Designing a minibinder against bacterial ATP-dependent dethiobiotin synthetase BioD

Target sequence: MSLPTQIRVITGTDTDVGKTHATAHIAARYLAAGHTVHVDKPVQTGVADGAETDVQTVRRLLGAPAALTCTEGVRLEPAMAPVDAARLTDSRLPDLSWQLARLERVVSGDVLLIEGAGGVSVEMCPGTDMADLARELSVPLDVVARPGLGTQNHTLLTLEYAVRRQVRLGALIVCRVPAEPDPVVQANLTHLRALADRFDMTWGPHIAERTPSPS

Starting binder: RIIMLEFDATMTPEQKARYAELLLNFGRNLGDDDDDIEYEVVEEDEDGNQEPERLDEEEMEAILERLRR

Predicted complex (target, then binder):
């Protein structure tokens, strides 16, 4: 299999923490450095009625640069965990071998970014989550977190989960940071930075929110 | 919304300009036309100091044009 020179796997501490925006931001940094970038979503759920998929969002946010390629593996209409969505629709959720073979056929460019579904332990294939994928590929796992209440717990558990599975951690990225952080968000960011240091992770880049305080 | 742009010491002016352009597109495409998007630019100087500066879209475009010189 001919792989790009760099591969990153992107997961989150929970669903809807901003993985797609973080993926776009990471892609922008590589594109700016002169790389060609491929963004792939192995499993996309929640795309009923032709809604925009996560890779389509990345492409749109960046203005569709020529050096950016976006692909997806499996689309499942129900907005639920991939295994459950496949069962509900009487669809077969492909295994890891199928996904790896697909990636080998479609991946182009210098850098591959693989965006997970939901939080770190959500299975993209039966028996395989994004931490397992990062370990299988021997590549870094980037973790996206929210700035709000509960993030200290969710982030620590995510990082410990990844370490127990012998995954190398990459960046800890916080999305939806308010323009004017209140004391709760400030404390959370301080704590999460300490976690990044403790787990030897890159801190940021972070992505702010439209809505400043009071949130 | 605030979009973070961190320029590290290894980036050339051309790379900074491309990064800024991509993130300007990102900001423009995040929401509807009435959204105020701000940019927080963090640049490491020769001494390793970081001095964040918060910019609106027009100010960010001015930085982009300067970088393209």
């Amino acid at each position: 299999m001919s792989l790009p020179t760099q591969i990153r796997v992107i997961t989150g501490t929970d669903t809807d923490v901003g993985k797609t925006h973080a993926t776009a931001h990471i892609a922008a940094r590589y594109l700016a450095a002169g790389h060609t970038v491929h963004v792939d979503k192995p499993v996309q759920t929640g795309v009923a009625d032709g809604a925009e998929t996560d890779v389509q969002t990345v492409r749109r946010l960046l203005g569709a640069p020529a050096a950016l390629t976006c692909t997806e593996g499996v689309r499942l209409e129900p907005a639920m965990a991939p295994v459950d969505a496949a069962r509900l629709t009487d669809s077969r959720l492909p295994d890891l071998s199928w996904q790896l073979a697909r990636l080998e056929r479609v991946v182009s460019g210098d850098v591959l970014l693989i965006e997970g579904a939901g939080g770190v332990s959500v299975e993209m294939c039966p028996g395989t989550d994004m931490a397992d994928l990062a370990r299988e590929l021997s590549v870094p796992l980037d973790v996206v977190a929210r700035p709000g209440l509960g993030t200290q717990n969710h982030t620590l558990l995510t990082l410990e989960y990844a370490v127990r599975r012998q995954v190398r951690l990459g960046a800890l990225i916080v999305c939806r940071v308010p323009a004017e952080p209140d004391p709760v968000v400030q404390a959370n960011l301080t704590h999460l930075r300490a976690l990044a240091d403790r787990f030897d992770m890159t801190w940021g880049p972070h992505i702010a929110e439209r809505t400043p305080s009071p949130s | 919304r605030i979009i973070m742009l961190e320029f590290d010491a290894t980036m050339t002016p051309e790379q900074k300009a491309r990064y800024a352009e991509l993130l300007l597109n990102f900001g423009r495409n995040l929401g509807d036309d009435d959204d105020d998007i701000e940019y927080e630019v963090v640049e490491e100087d020769e001494d390793g100091n970081q001095e964040p500066e918060r910019l609106d879209e027009e100010e960010m475009e001015a930085i982009l044009e300067r970088l393209r010189r």

The structures and binding effects described here may be plausible, but all are computed predictions rather than measurements.

1. This candidate puts leucine in place of Met4 and glutamate in place of Asp8. In the binder's first strand, Met4 grazes the target's His25 and His206, while Asp8, in a loop, forms a salt bridge with target Arg29. The model reports much weaker binding, with no reliable pose. Glutamate keeps the charge but reaches farther, which might upset the bridge, though either mutation could be responsible.

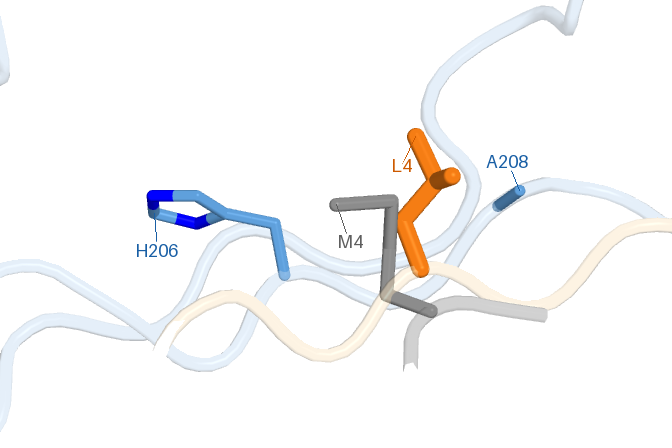
Leucine in place of Met4 near target His206 and Ala208, with the old side chain gray, the new one orange and target residues blue. These views use one predicted model apiece and draw its polar contacts as dashes; a bond that most other predictions lack is treated as absent in the text.

2. Next is glutamine in place of Arg1, which opens the first strand and rests against target Arg210. Predicted affinity drops sharply, and the binder has no convincing placement. Separating two positive charges sounds helpful, so the old contact doesn't explain this.

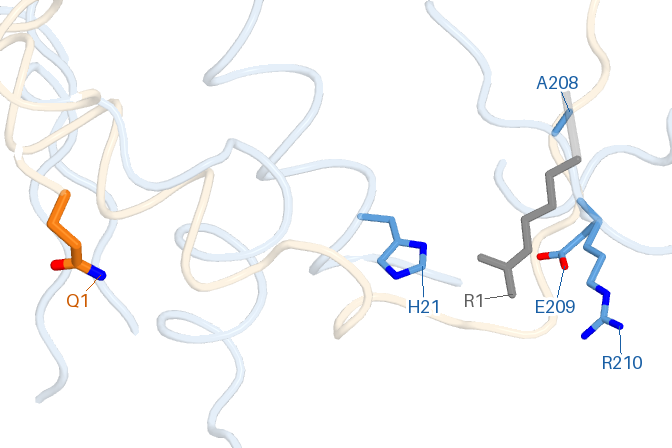
Glutamine in place of Arg1, overlaid on the baseline pose near target His21, Glu209 and Arg210.

3. Here we have valine in place of Ile2 and glutamine in place of Tyr19. Ile2 touches target Ala179. Tyr19, on the binder's first helix, lies against the target's Ala28, Arg29 and Ala32 and hydrogen bonds to that arginine. The pair is expected to weaken binding greatly, and no dependable complex emerges. Both mutations remove nonpolar surface, a plausible cause.

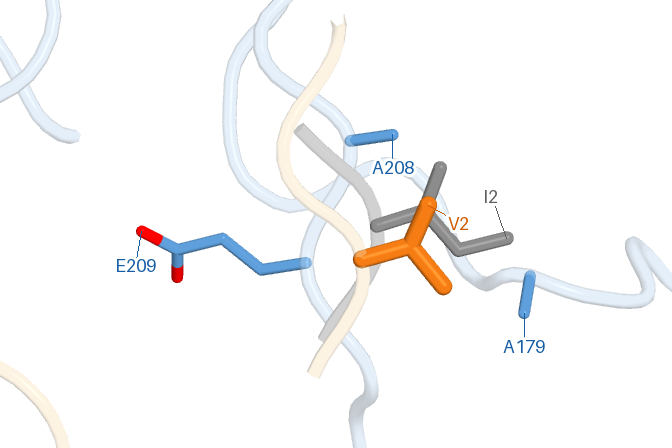
Valine in place of Ile2, with target Ala179, Ala208 and Glu209.

4. Now take methionine in place of Arg1, the residue leaning on target Arg210. Honestly, this mutant looks like an improvement in the model, and it becomes the baseline. Met1 only brushes the target's His21, Arg176 and Val177, while binder Leu23 gains contact with target Ala28. Losing the charge can't be the whole story, since glutamine is neutral too. A flexible, nonpolar chain may simply settle better here.

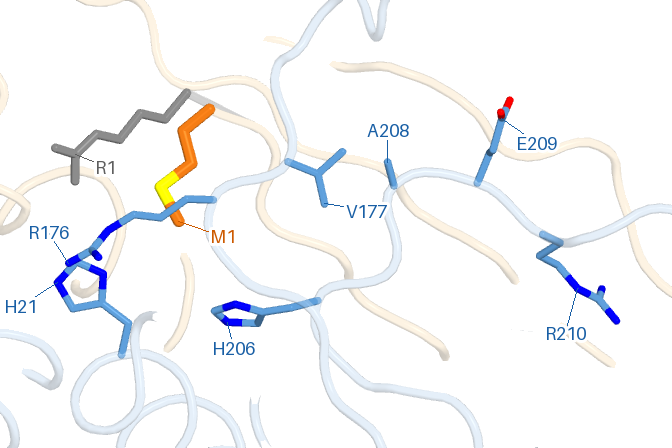
Methionine in place of Arg1, with target residues including His21, Arg176, Val177 and Arg210.

5. This one has aspartate in place of Glu44, a second-strand residue with no lasting target contact. Per the model, recognition of the target probably stays about the same, so Glu44 is kept. Aspartate makes no steady contact either, although binder Met4 now rests on target His206. That fits a conservative swap outside the interface.

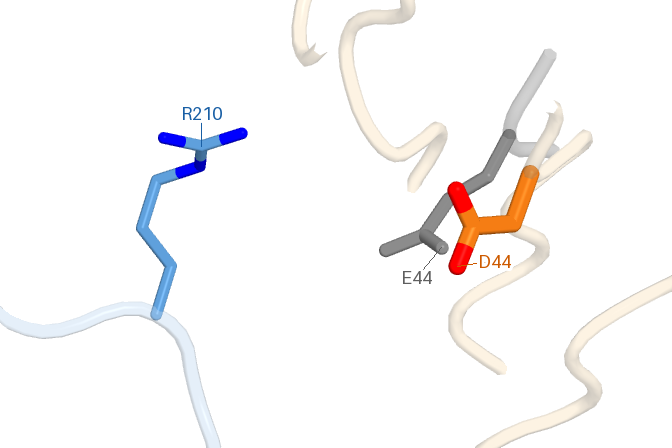
Aspartate in place of Glu44, shown with target Arg210.

6. Consider glycine in place of Asn49, a loop residue that also lacks a steady target contact. It's worth a look because predicted binding suffers badly, leaving no trustworthy pose. The contacts offer no explanation, though glycine's flexibility could unsettle the binder's fold.

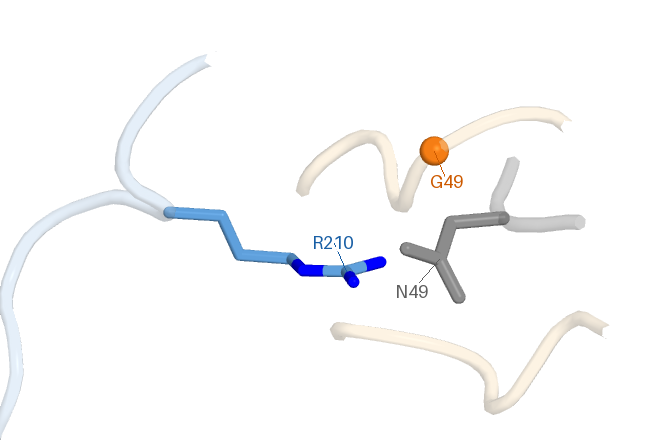
Glycine in place of Asn49, overlaid on the baseline pose with target Arg210.

7. Glutamine in place of Tyr19 returns, this time alone. In the current baseline the ring covers the target's Ala28, Arg29 and Ala32. The model gives severely impaired binding and cannot place the binder with confidence. Two alanines and an arginine's aliphatic stem probably suit a broad ring better than a polar amide. This mutation could account for candidate 3 by itself.

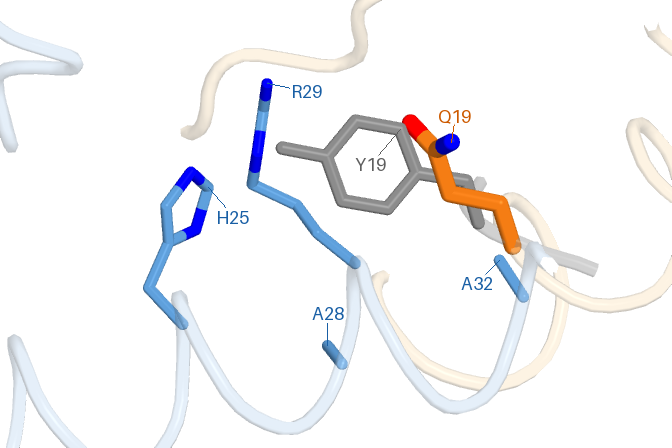
Glutamine in place of Tyr19, with target His25, Ala28, Arg29 and Ala32.

8. The next pair is valine in place of Ile2 and leucine in place of Gln15. Ile2 now contacts target Ala179 and Ala208, and Gln15, on the first helix, contacts target Ala32. Computed affinity goes far down, with no credible pose. The shorter valine may fit its site poorly, but it is never tested alone, so leucine could equally be at fault.

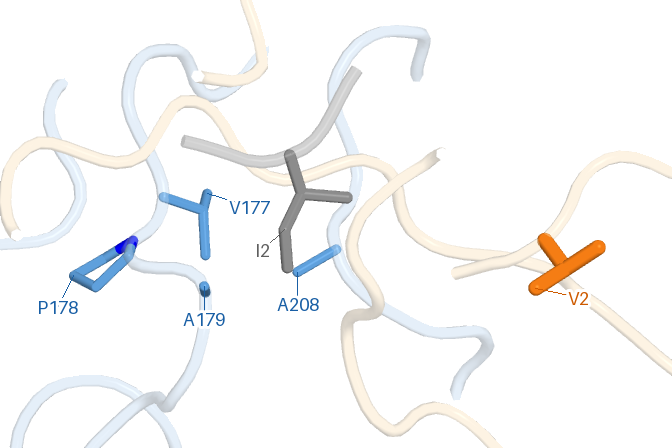
Valine in place of Ile2, overlaid on the baseline pose beside target Val177, Pro178, Ala179 and Ala208.

9. This candidate puts phenylalanine in place of both Glu6 and Tyr19. Glu6, in the first strand, hydrogen bonds through its backbone to target Arg29, and Tyr19 covers the target's Ala28, Arg29 and Ala32. The pair is expected to improve binding greatly, and both mutations enter the baseline. The new residues keep those same contacts, so the size of the gain isn't obvious from the interface. Extra nonpolar character may help, though the credit can't be divided. Evidently position 19 can do without its hydroxyl.

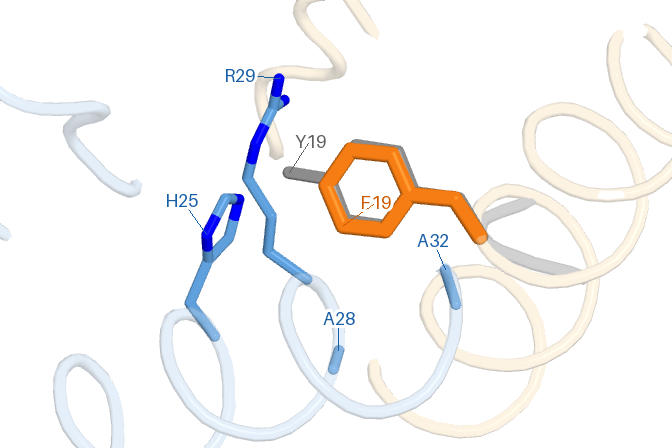
Phenylalanine in place of Tyr19, with target His25, Ala28, Arg29 and Ala32.

10. Now we try proline in place of Met4 and arginine in place of Glu65. Met4 makes a backbone hydrogen bond to target His25 and lies against target His206, while Glu65, on the second helix, has no steady target contact. Frankly, the prediction looks like a big step backward. Pro4 keeps the bond and packs against the target's His25 and Ile207, binder Asn29 gains packing on target Arg60, and Arg65 stays clear. Nothing there explains the loss, although the charge reversal might disturb the binder itself.

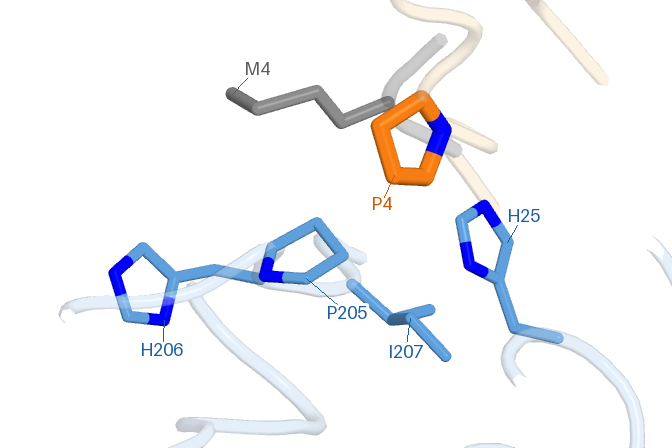
Proline in place of Met4, with target His25, Pro205, His206 and Ile207.

11. Proline in place of Met4 comes back, paired with valine in place of Glu38. Met4 still engages the target's His25 and His206, and Glu38, in the second strand, touches target Ala179. Per the model, this probably enhances recognition, so both mutations carry forward. Pro4 retains the backbone bond and nestles against target His25 and Pro205, Val38 meets Ala179, and binder Phe19 also reaches His25. Valine plausibly suits an alanine neighbor better than a carboxylate does. Neither mutation is isolated, but proline's presence here casts suspicion on Arg65 in candidate 10.

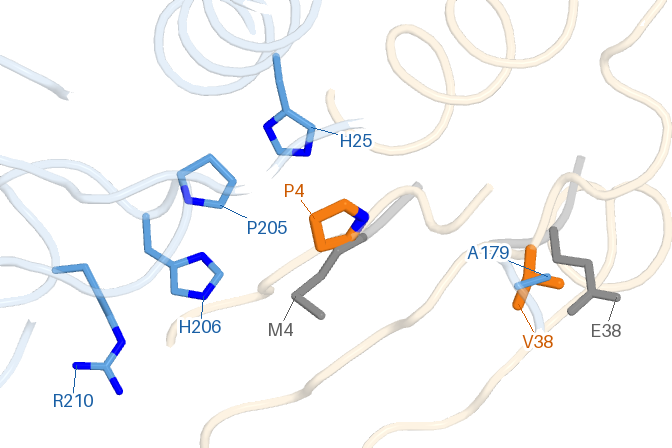
Proline in place of Met4 and valine in place of Glu38, with target residues including His25, Ala179 and Pro205.

12. Here it's tyrosine in place of Met1 and leucine in place of Asp36. Met1 rests on target Arg176, and Asp36, in a loop, skims target Ala179. The pair deserves attention because modelled binding is far weaker. Tyr1 hydrogen bonds to target Glu209 and packs on it and Arg210, while Leu36 makes no steady contact. Binder Ile2 trades its backbone bond to target Val177 and its contact with Pro178 for a bond and packing at Ala208, Pro4 picks up target Ile207, and Phe19 loses target His25. The strand seems to shift to a less favorable position, perhaps pushed by the bulky ring, though leucine may contribute.

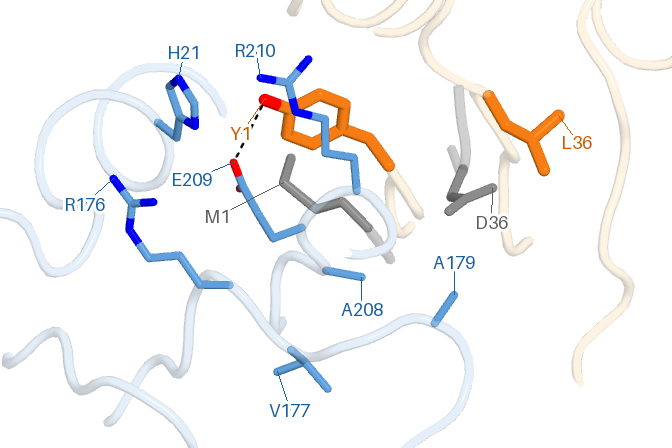
Tyrosine in place of Met1 and leucine in place of Asp36, with target residues including Arg176, Val177, Ala179, Glu209 and Arg210.

13. This candidate has glycine in place of Arg18 and leucine in place of Glu44. Arg18, on the first helix, lies against target Ala32, whereas Glu44 has no steady contact. The model's verdict is weaker binding. Gly18 hardly reaches Ala32, Leu44 remains off the target, and binder Phe6 loses its backbone bond to target Arg29. Glycine removes packing and tends to destabilize helices, making it the likelier, though unproven, cause.

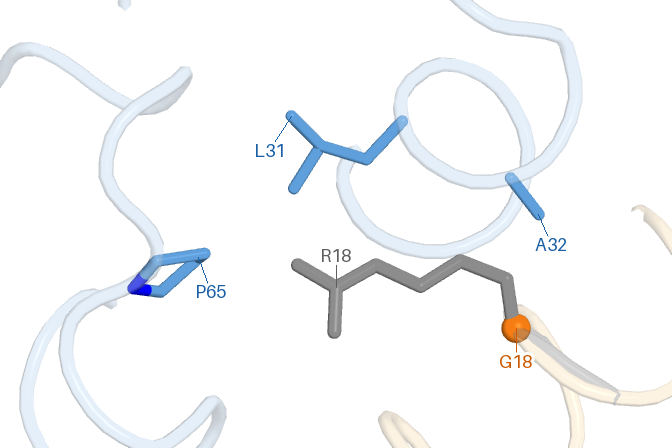
Glycine in place of Arg18, with target Leu31, Ala32 and Pro65.

14. Take glutamate in place of Leu23, which sits on the first helix against target His25 and Ala28. Predicted affinity falls steeply, and no reliable pose remains. Burying a charge in this largely nonpolar contact is probably too costly.

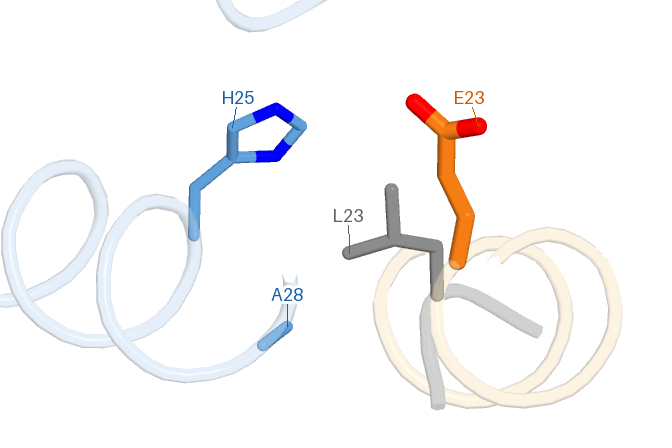
Glutamate in place of Leu23, with target His25 and Ala28.

15. This pair is threonine in place of Asn29 and lysine in place of Leu30, both on the first helix. Asn29 hydrogen bonds to the target's Arg60 and Leu61, including their backbones, and packs on Leu61. Leu30 contacts target His21. The mutations are expected to weaken binding drastically, with no well-defined complex. Threonine may be too short to reproduce those bonds, and lysine brings charge to a packing site, so either could matter.

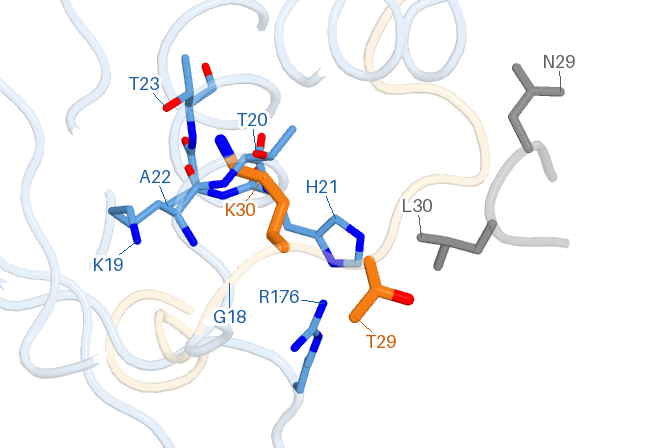
Threonine in place of Asn29 and lysine in place of Leu30, overlaid on the baseline pose near target residues including Thr20, His21 and Arg176.

The best design overall is candidate 11, carrying Met1, Pro4, Phe6, Phe19 and Val38. It has a confidently modelled interface and is predicted to bind far better than the starting design.

Final binder: MIIPLFFDATMTPEQKARFAELLLNFGRNLGDDDDDIVYEVVEEDEDGNQEPERLDEEEMEAILERLRR

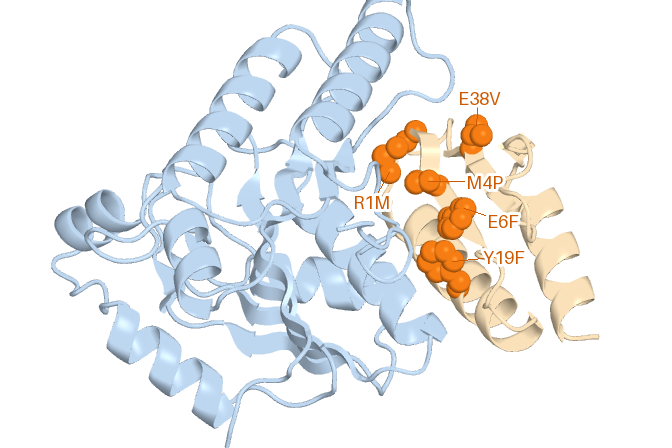
The final complex, with the target pale blue, the binder pale orange and side chains that differ from the start as orange spheres.

So what does BioD want? The predictions favor a binder helix with a nonpolar face: an aromatic ring at 19 and leucine at 23, over the target's helical surface from His25 to Ala32. Binder Leu22, Phe26 and Leu30 extend that face toward target Leu31, Leu61 and His21, although 22 and 26 are never varied. Around it, the favored design keeps Gln15 and Arg18 on target Ala32, Asn29 bonded to the target's Arg60 and Leu61, and Asp8 paired with target Arg29.

Along the binder's first strand, the predictions favor flexible, nonpolar methionine at 1 and Ile2 bonded through its backbone to target Val177. Pro4 sits by target His25 and Pro205, and in the final model Phe6 packs on target His206 and Arg210. Binder Val38 adds nonpolar contact with target Ala179, and Arg54 forms a salt bridge with target Glu180.

The computed results argue against glutamine at 1 or 19, a negative charge at 23 and glycine at 49. Tyrosine at 1, valine at 2, glycine at 18 and arginine at 65 are suspect, but appear only in paired mutations. Even positions that never touch the target call for care.